# Interface mutations in a minibinder against a Papilio odorant-binding protein

The binder covers a helical surface of general odorant-binding protein 83a-like from Papilio, where nonpolar side chains lie among charged and polar ones. All structures and binding effects described here come from computation, not measurement.

Target sequence: MQISAILICLLVIQGSQVHATFKRGILECVEESKVSPQLVLQVTSGNWDVREDYRLKVWALCLLLKAKMMSKDGVFHLDVALTGVPENERRTVDKAIDDCLYKTIHKPEETAWHFLRCYHKNHPKYSFL

Starting binder, 63 residues: QLALLERDDLTPEERAEATAAYHEATLRRVFGQHGPDGRRVLAELLKQIGIYDEEAIERIANQ

Predicted structure:
Amino acid sequence: MQISAILICLLVIQGSQVHATFKRGILECVEESKVSPQLVLQVTSGNWDVREDYRLKVWALCLLLKAKMMSKDGVFHLDVALTGVPENERRTVDKAIDDCLYKTIHKPEETAWHFLRCYHKNHPKYSFL
Amino acid sequence: QLALLERDDLTPEERAEATAAYHEATLRRVFGQHGPDGRRVLAELLKQIGIYDEEAIERIANQ
């Protein structure tokens, strides 16, 4: 019982660190990408059907870079993204991620924006935001 | 300020203080880059994110 509570706390702490990194990144990446705060407010409010905007894609890449979920070259780091995901949910989250990753080479910011939009539209229960 | 947050030897109180200082510096920098209309939208976004002190957001947005 006590051991189970400690393990649960450790898993929550790990997930909270990834979530906290994303939360801090929202503002920092607005600053770095120079995307309109209005567009980001739409996205973070759940509207992922905004007009495509290059700066918004750079913002998406910036978020994933800060969370170390993606490399500068657009390579997704699945092990990082699954950190803190409970064992019984890992297969579901793994599939959700794979469904939102391109099978061919794209620009890193295109890969990042596609992933973030696809994932949050189709799997809002497992939001990183 | 960011380097201070990376230390492992901070007490919970010291970490909270360093985090608050880092967040306030960040708010001042970002709000300084926007005019009044942009600041209003930015303040709404920052409140929605939920990790920033709302009193600090309001204070700095109106400076």

Initially, the binder's second helix meets target Leu27, Glu28 and Glu31. Its third helix and the adjoining loops cover target Lys23, Arg24, Ile26, Leu27 and much of the stretch from Pro37 to Ser45. Each mutant is made from, and compared with, the working design, meaning the best design so far.

## V30L and I49E

In the computational screen, V30L with I49E is predicted to weaken binding greatly, and the starting design is retained. Binder Val30 normally touches target Leu27 and Glu31, and binder Ile49 touches target Lys23 and Ile26. The mutant has no reliable bound model, and neither mutation can be blamed individually from this pair.

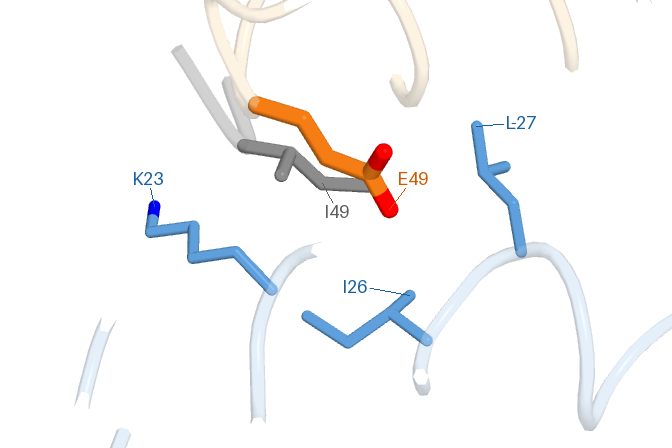
I49E near target Lys23, Ile26 and Leu27, with the old side chain gray, the new one orange and target residues blue. Each close-up shows one of several predicted models, with close polar atoms joined by dashes; the description keeps to bonds found in a majority of the models.

## Q48L and I49V

With Q48L and I49V, the modelled binder appears to bind more tightly, and both mutations are carried forward. In the binder's third helix, Leu48 trades glutamine's hydrogen bonds to target Thr44 and Ser45 for packing against them. Binder Val49 still touches target Lys23 and Ile26 and adds a backbone hydrogen bond to that lysine. Either mutation could supply the gain.

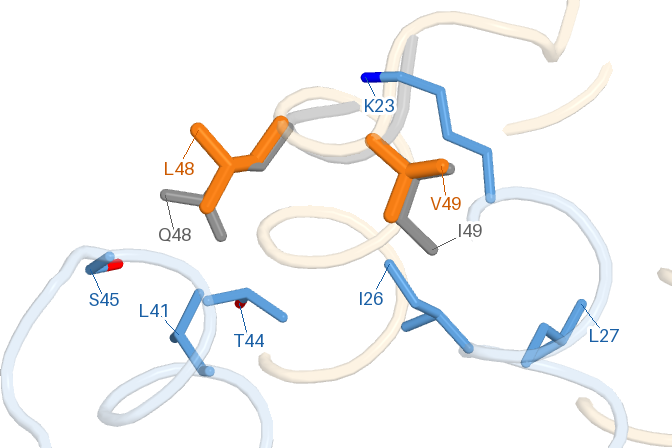
Q48L and I49V near target Lys23, Ile26, Thr44 and Ser45.

## E44Q

After E44Q, the computed interface is plausibly more stable, and this mutant becomes the working design. Binder residue 44 rests on target Leu41 before and after, while binder Gln33 gains packing against target Glu31. A neutral amide may suit the nonpolar leucine better than a charged carboxylate.

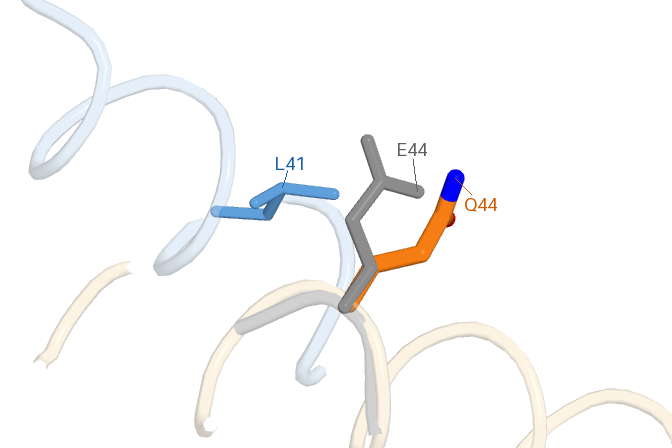
E44Q beside target Leu41.

## V41T

On a first reading of the prediction, V41T seems binding-neutral, and it is not adopted. Binder Thr41 touches target Pro37, Gln38 and Leu41 just as valine does, suggesting that their shared branched shape matters more than the added hydroxyl.

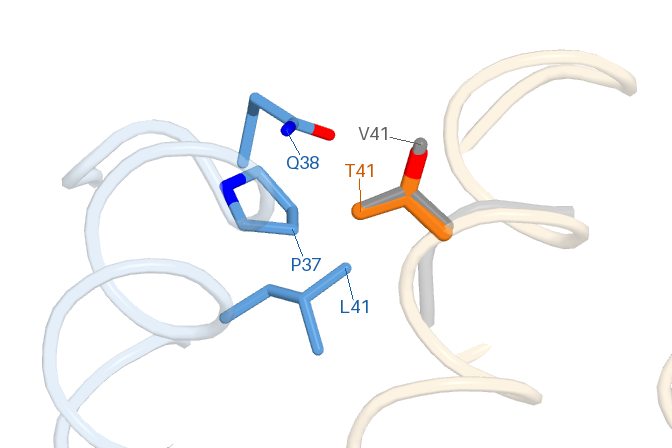
V41T beside target Pro37, Gln38 and Leu41.

## R29F and H34L

The finding for R29F with H34L is that predicted binding deteriorates sharply, so the pair is discarded. Phenylalanine cannot reproduce the salt bridge from binder Arg29 to target Glu31, and leucine replaces the loop histidine lying against target Pro37. The mutant's placement is uncertain, and the two effects cannot be separated.

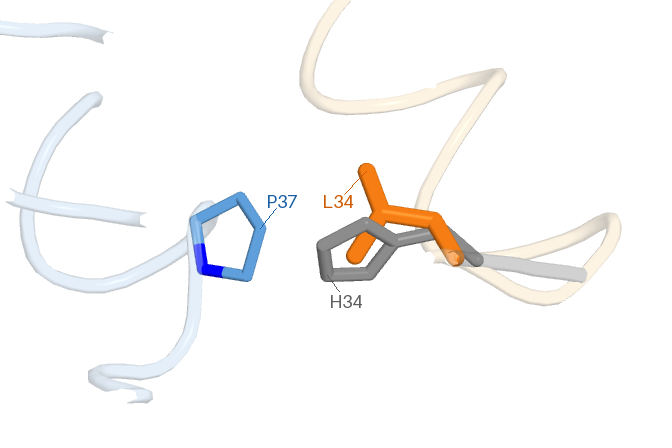
H34L near target Pro37, with the mutant overlaid on the working design's pose.

## V30E and L42F

The screen predicts that V30E with L42F weakens binding greatly, and neither is kept. No dependable complex emerges. Binder Glu30 would bring negative charge toward target Leu27 and the like-charged Glu31, while binder Phe42 may be too bulky for leucine's place against target Pro37.

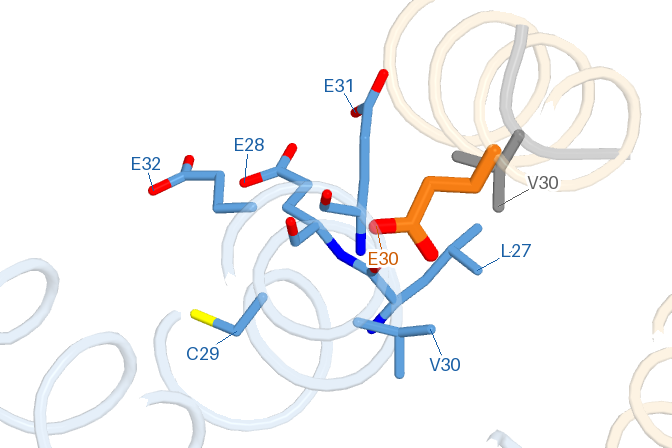
V30E overlaid on the working design's pose, near target Leu27, Glu28 and Glu31.

## L42Q and L45V

With L42Q and L45V, the modelled binder appears to bind far less tightly, and the working design stands. Binder Leu45 normally reaches target Ile26, Val40, Leu41 and Thr44, and binder Leu42 meets target Pro37. Shortening the former and making the latter polar could erode this largely nonpolar contact, although the mutant's geometry is unresolved.

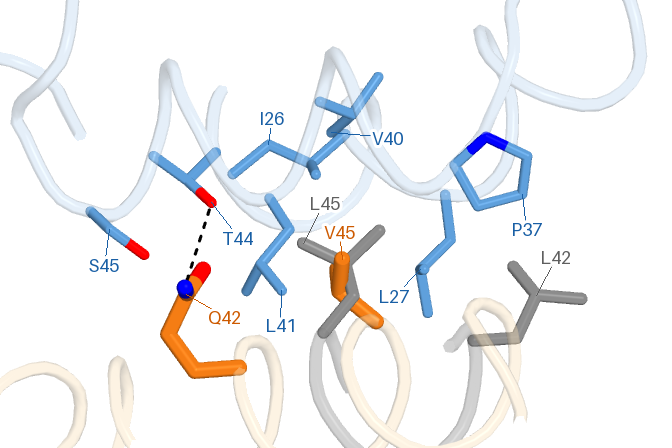
L42Q and L45V near target Ile26, Pro37, Val40, Leu41 and Thr44.

## V30L

After V30L alone, the computed interface is plausibly far less stable, and the mutation is rejected. The binder has no well-defined position, suggesting that the space by target Leu27 and Glu31 accepts valine but not the longer leucine. V30L could therefore account for the earlier loss alongside I49E, whose own effect remains unknown.

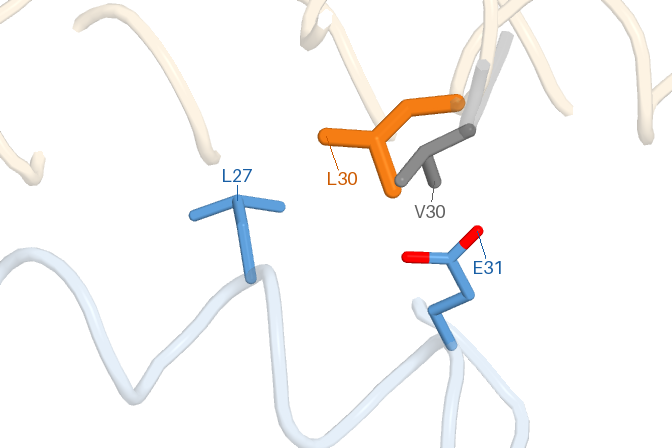
V30L near target Leu27 and Glu31.

## Q44F and L45W

At first inspection, Q44F with L45W seems to hurt predicted binding severely, and both are dropped. Binder Gln44 and Leu45 both contact target Leu41, with the binder leucine also reaching target Ile26, Val40 and Thr44. Adjacent aromatic rings may overcrowd this patch, but there is no trustworthy bound model to confirm it.

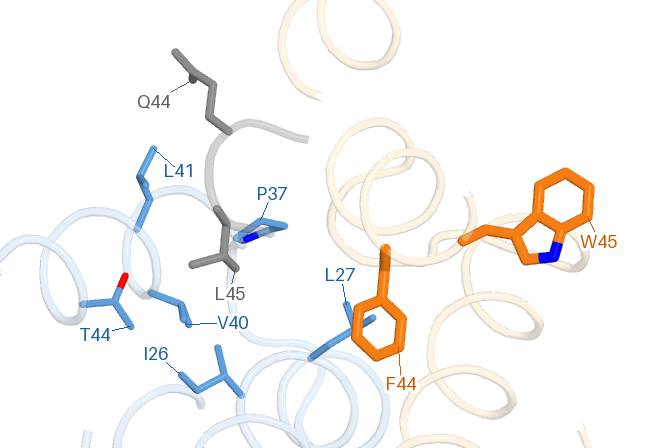
Q44F and L45W overlaid on the working design's pose, near target Ile26, Val40, Leu41 and Thr44.

## L45N and I51W

The result for L45N with I51W is that predicted binding deteriorates greatly, leaving the working design unchanged. Binder Asn45 would put a polar amide in leucine's largely nonpolar site, and Trp51 would enlarge the loop residue touching target Lys23 and Arg24. Either could explain why no clear binding mode emerges.

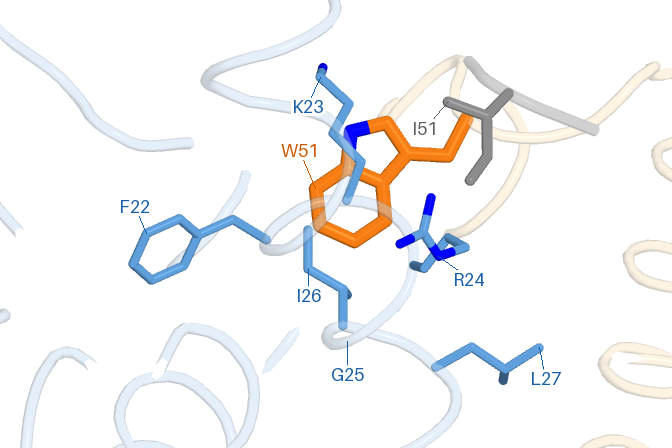
I51W overlaid on the working design's pose, near target Phe22 through Leu27.

## Q44A and V49I

In the screen, Q44A with V49I is predicted to weaken binding and is not retained. Binder Ala44 still touches target Leu41, and binder Ile49 preserves valine's contacts with target Lys23 and Ile26, including the backbone hydrogen bond. However, binder Gln33 and Val41 lose packing against target Glu31 and Leu41, respectively, suggesting a looser overall fit.

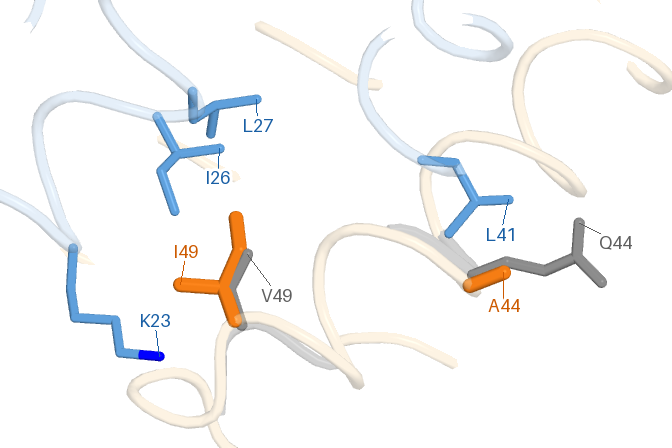
Q44A and V49I near target Lys23, Ile26, Leu27 and Leu41.

## R29H and L42M

With R29H and L42M, the modelled binder appears to bind less tightly, and the pair is set aside. The binder sits differently: His29 lacks arginine's salt bridge to target Glu31 and only grazes target Ser45, while residue 42 moves from target Pro37 to Thr44. The original side chains may help set the orientation.

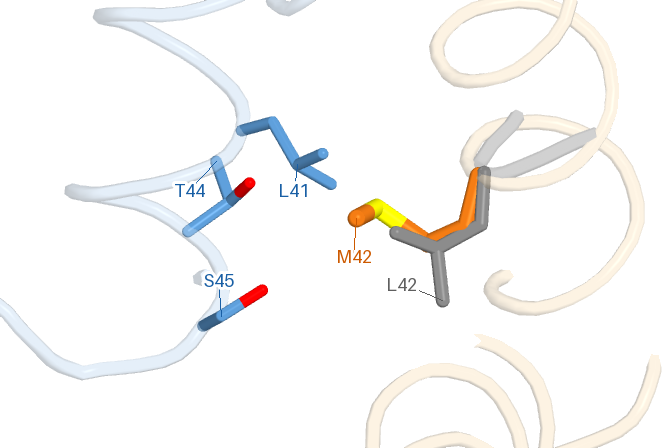
L42M near target Leu41, Thr44 and Ser45, with the working design overlaid on the mutant's pose.

## L45F

The computed interface after L45F is plausibly much less stable, so leucine stays. The mutant cannot be placed reliably. Because phenylalanine is also hydrophobic, the site formed by target Ile26, Val40, Leu41 and Thr44 probably selects for leucine's size and shape, consistent with the pairs containing valine, tryptophan or asparagine here.

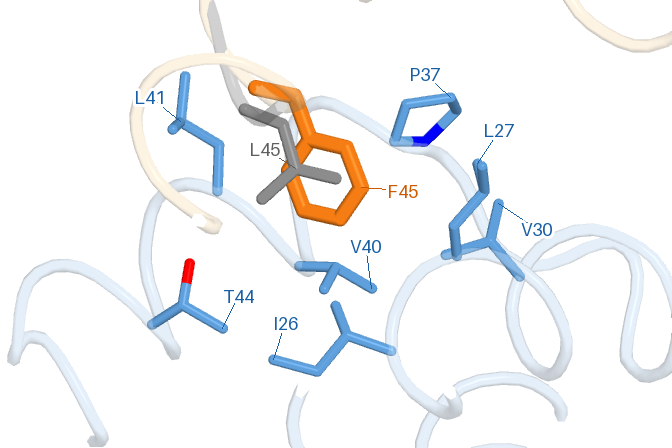
L45F near target Ile26, Val40, Leu41 and Thr44.

## V41L and V49W

On a first reading, V41L with V49W seems very damaging to predicted binding, and neither is adopted. Both enlarge valines of the binder's third helix, one facing target Pro37, Gln38 and Leu41, the other target Lys23 and Ile26. Crowding at either site is possible, though the bound arrangement is undetermined.

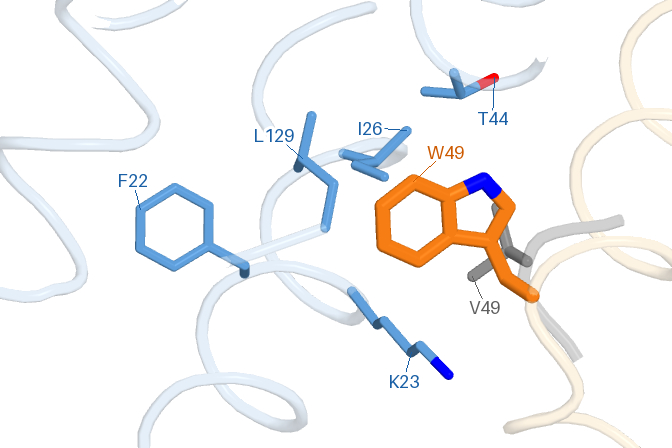
V49W near target Phe22, Lys23, Ile26, Thr44 and Leu129.

## Q33H and L42G

For Q33H with L42G, the conclusion is that predicted binding deteriorates steeply, and both are discarded. No credible complex is obtained. Histidine may not reproduce binder Gln33's hydrogen bond to target Glu31, while glycine removes the side chain against target Pro37 and may destabilize the binder's third helix.

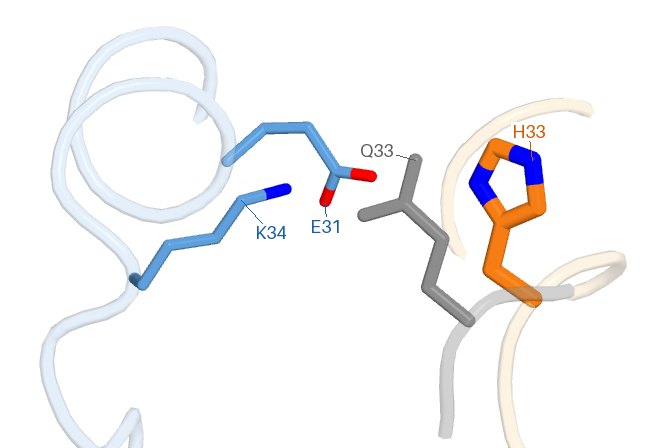
Q33H near target Glu31 and Lys34.

## H34W

The screen predicts that H34W leaves binding essentially unchanged, so histidine is kept. In the binder loop, tryptophan maintains the contact with target Pro37 and extends to target Val30 and Val35. Binder Tyr52 also gains contact with target Leu27, but binder Gln33 loses its hydrogen bond to target Glu31. These changes may cancel.

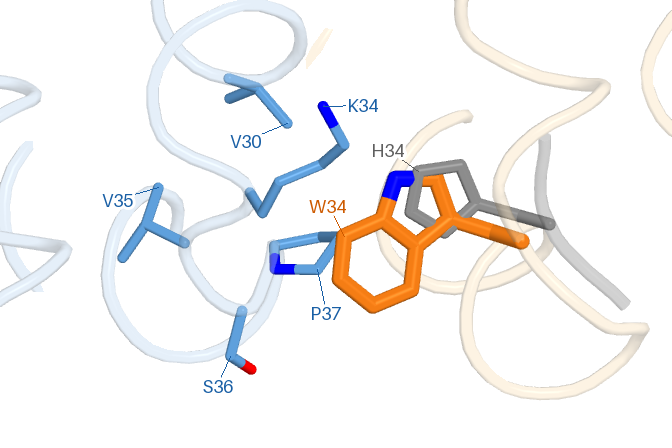
H34W near target Val30, Val35 and Pro37.

## R29Q and L46K

With R29Q and L46K, the modelled binder appears to bind far less tightly, and the working design stands. Binder Gln29 lacks the charge for a salt bridge to target Glu31, and binder Lys46 introduces charge where leucine meets target Leu27. Either may contribute to the mutant's ill-defined placement.

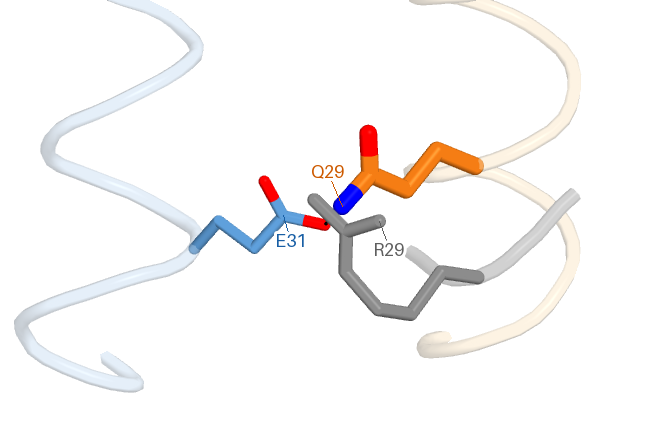
R29Q near target Glu31.

## Q33Y and L46K

After Q33Y with L46K, the computed interface is plausibly far less stable, and the pair is rejected. Again the binder finds no settled position. The recurrence casts suspicion on lysine beside target Leu27 without isolating it, since tyrosine also replaces the glutamine that hydrogen-bonds to target Glu31.

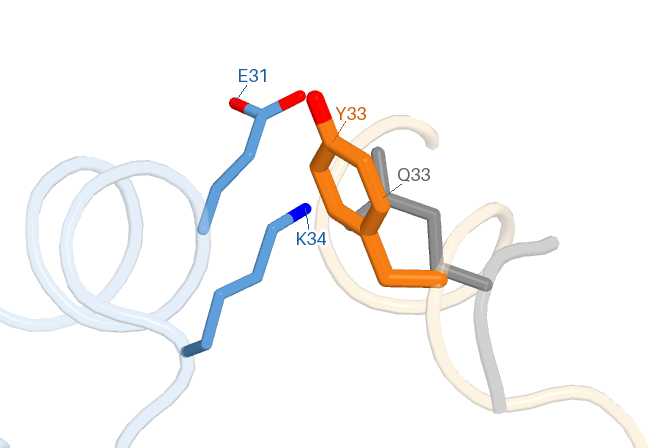
Q33Y overlaid on the working design's pose, near target Glu31 and Lys34.

## L46A and I51L

At first inspection, L46A with I51L seems to help predicted binding, and both join the working design. Binder Ala46 only brushes target Leu27, which binder Leu45 and Tyr52 now contact, and binder Leu51 keeps isoleucine's contacts with target Lys23 and Arg24. Binder Thr26, Val30 and Leu48 lose packing against target Leu27, Glu31 and Ser45, respectively. Alanine may let its neighbors settle closer, but neither mutation is tested alone.

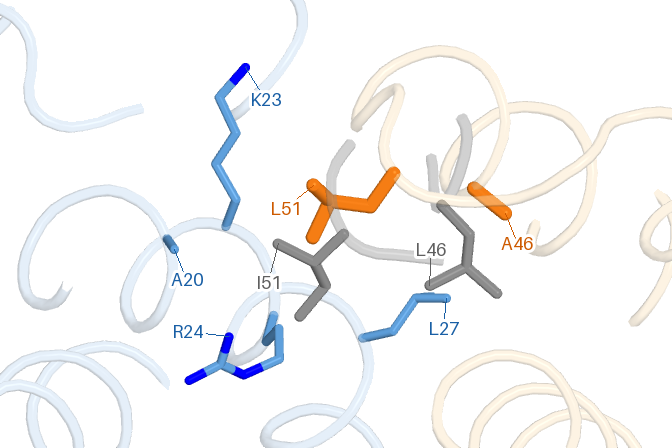
L46A and I51L near target Ala20, Lys23, Arg24 and Leu27.

## The design combining E44Q, L46A, Q48L, I49V and I51L

The best design overall carries these five mutations. It is predicted to bind far better than the starting design, and its interface is modelled with confidence.

Final sequence: QLALLERDDLTPEERAEATAAYHEATLRRVFGQHGPDGRRVLAQLAKLVGLYDEEAIERIANQ

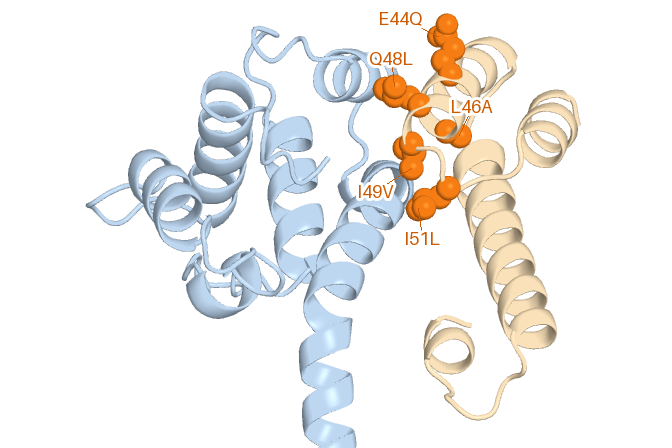
The final complex, with the target pale blue, the binder pale orange, and the E44Q, L46A, Q48L, I49V and I51L side chains as orange spheres.

## What the target wants from a binder

The predictions favor a closely fitted, mostly aliphatic face on the binder's third helix. At its center, binder Leu45 contacts target Ile26, Leu27, Val40, Leu41 and Thr44. Around it, the favored binder residues are valine or threonine at 41 and leucine at 42 against target Pro37, with glutamine rather than glutamate at 44. Binder Leu48 with Val49, and Ala46 with Leu51, are supported as pairs.

At the edges of the final model, binder Tyr22 hydrogen-bonds to target Glu28, and binder Gln33, His34 and Tyr52 rest against target Glu31, Pro37 and Leu27, respectively. Binder position 34 also accepts tryptophan, without predicted gain. Keeping binder Arg29 is the cautious choice, although it is replaced only in pairs and its salt bridge is not evident in the final model.

The predictions most clearly disfavor added bulk at binder positions 30 and 45, where V30L and L45F are each very costly alone. Paired mutations also suggest avoiding charge beside target Leu27 and replacement of binder Gln33 or Leu42. On this surface, the models reward side chains that fit more than those that are simply larger or more hydrophobic.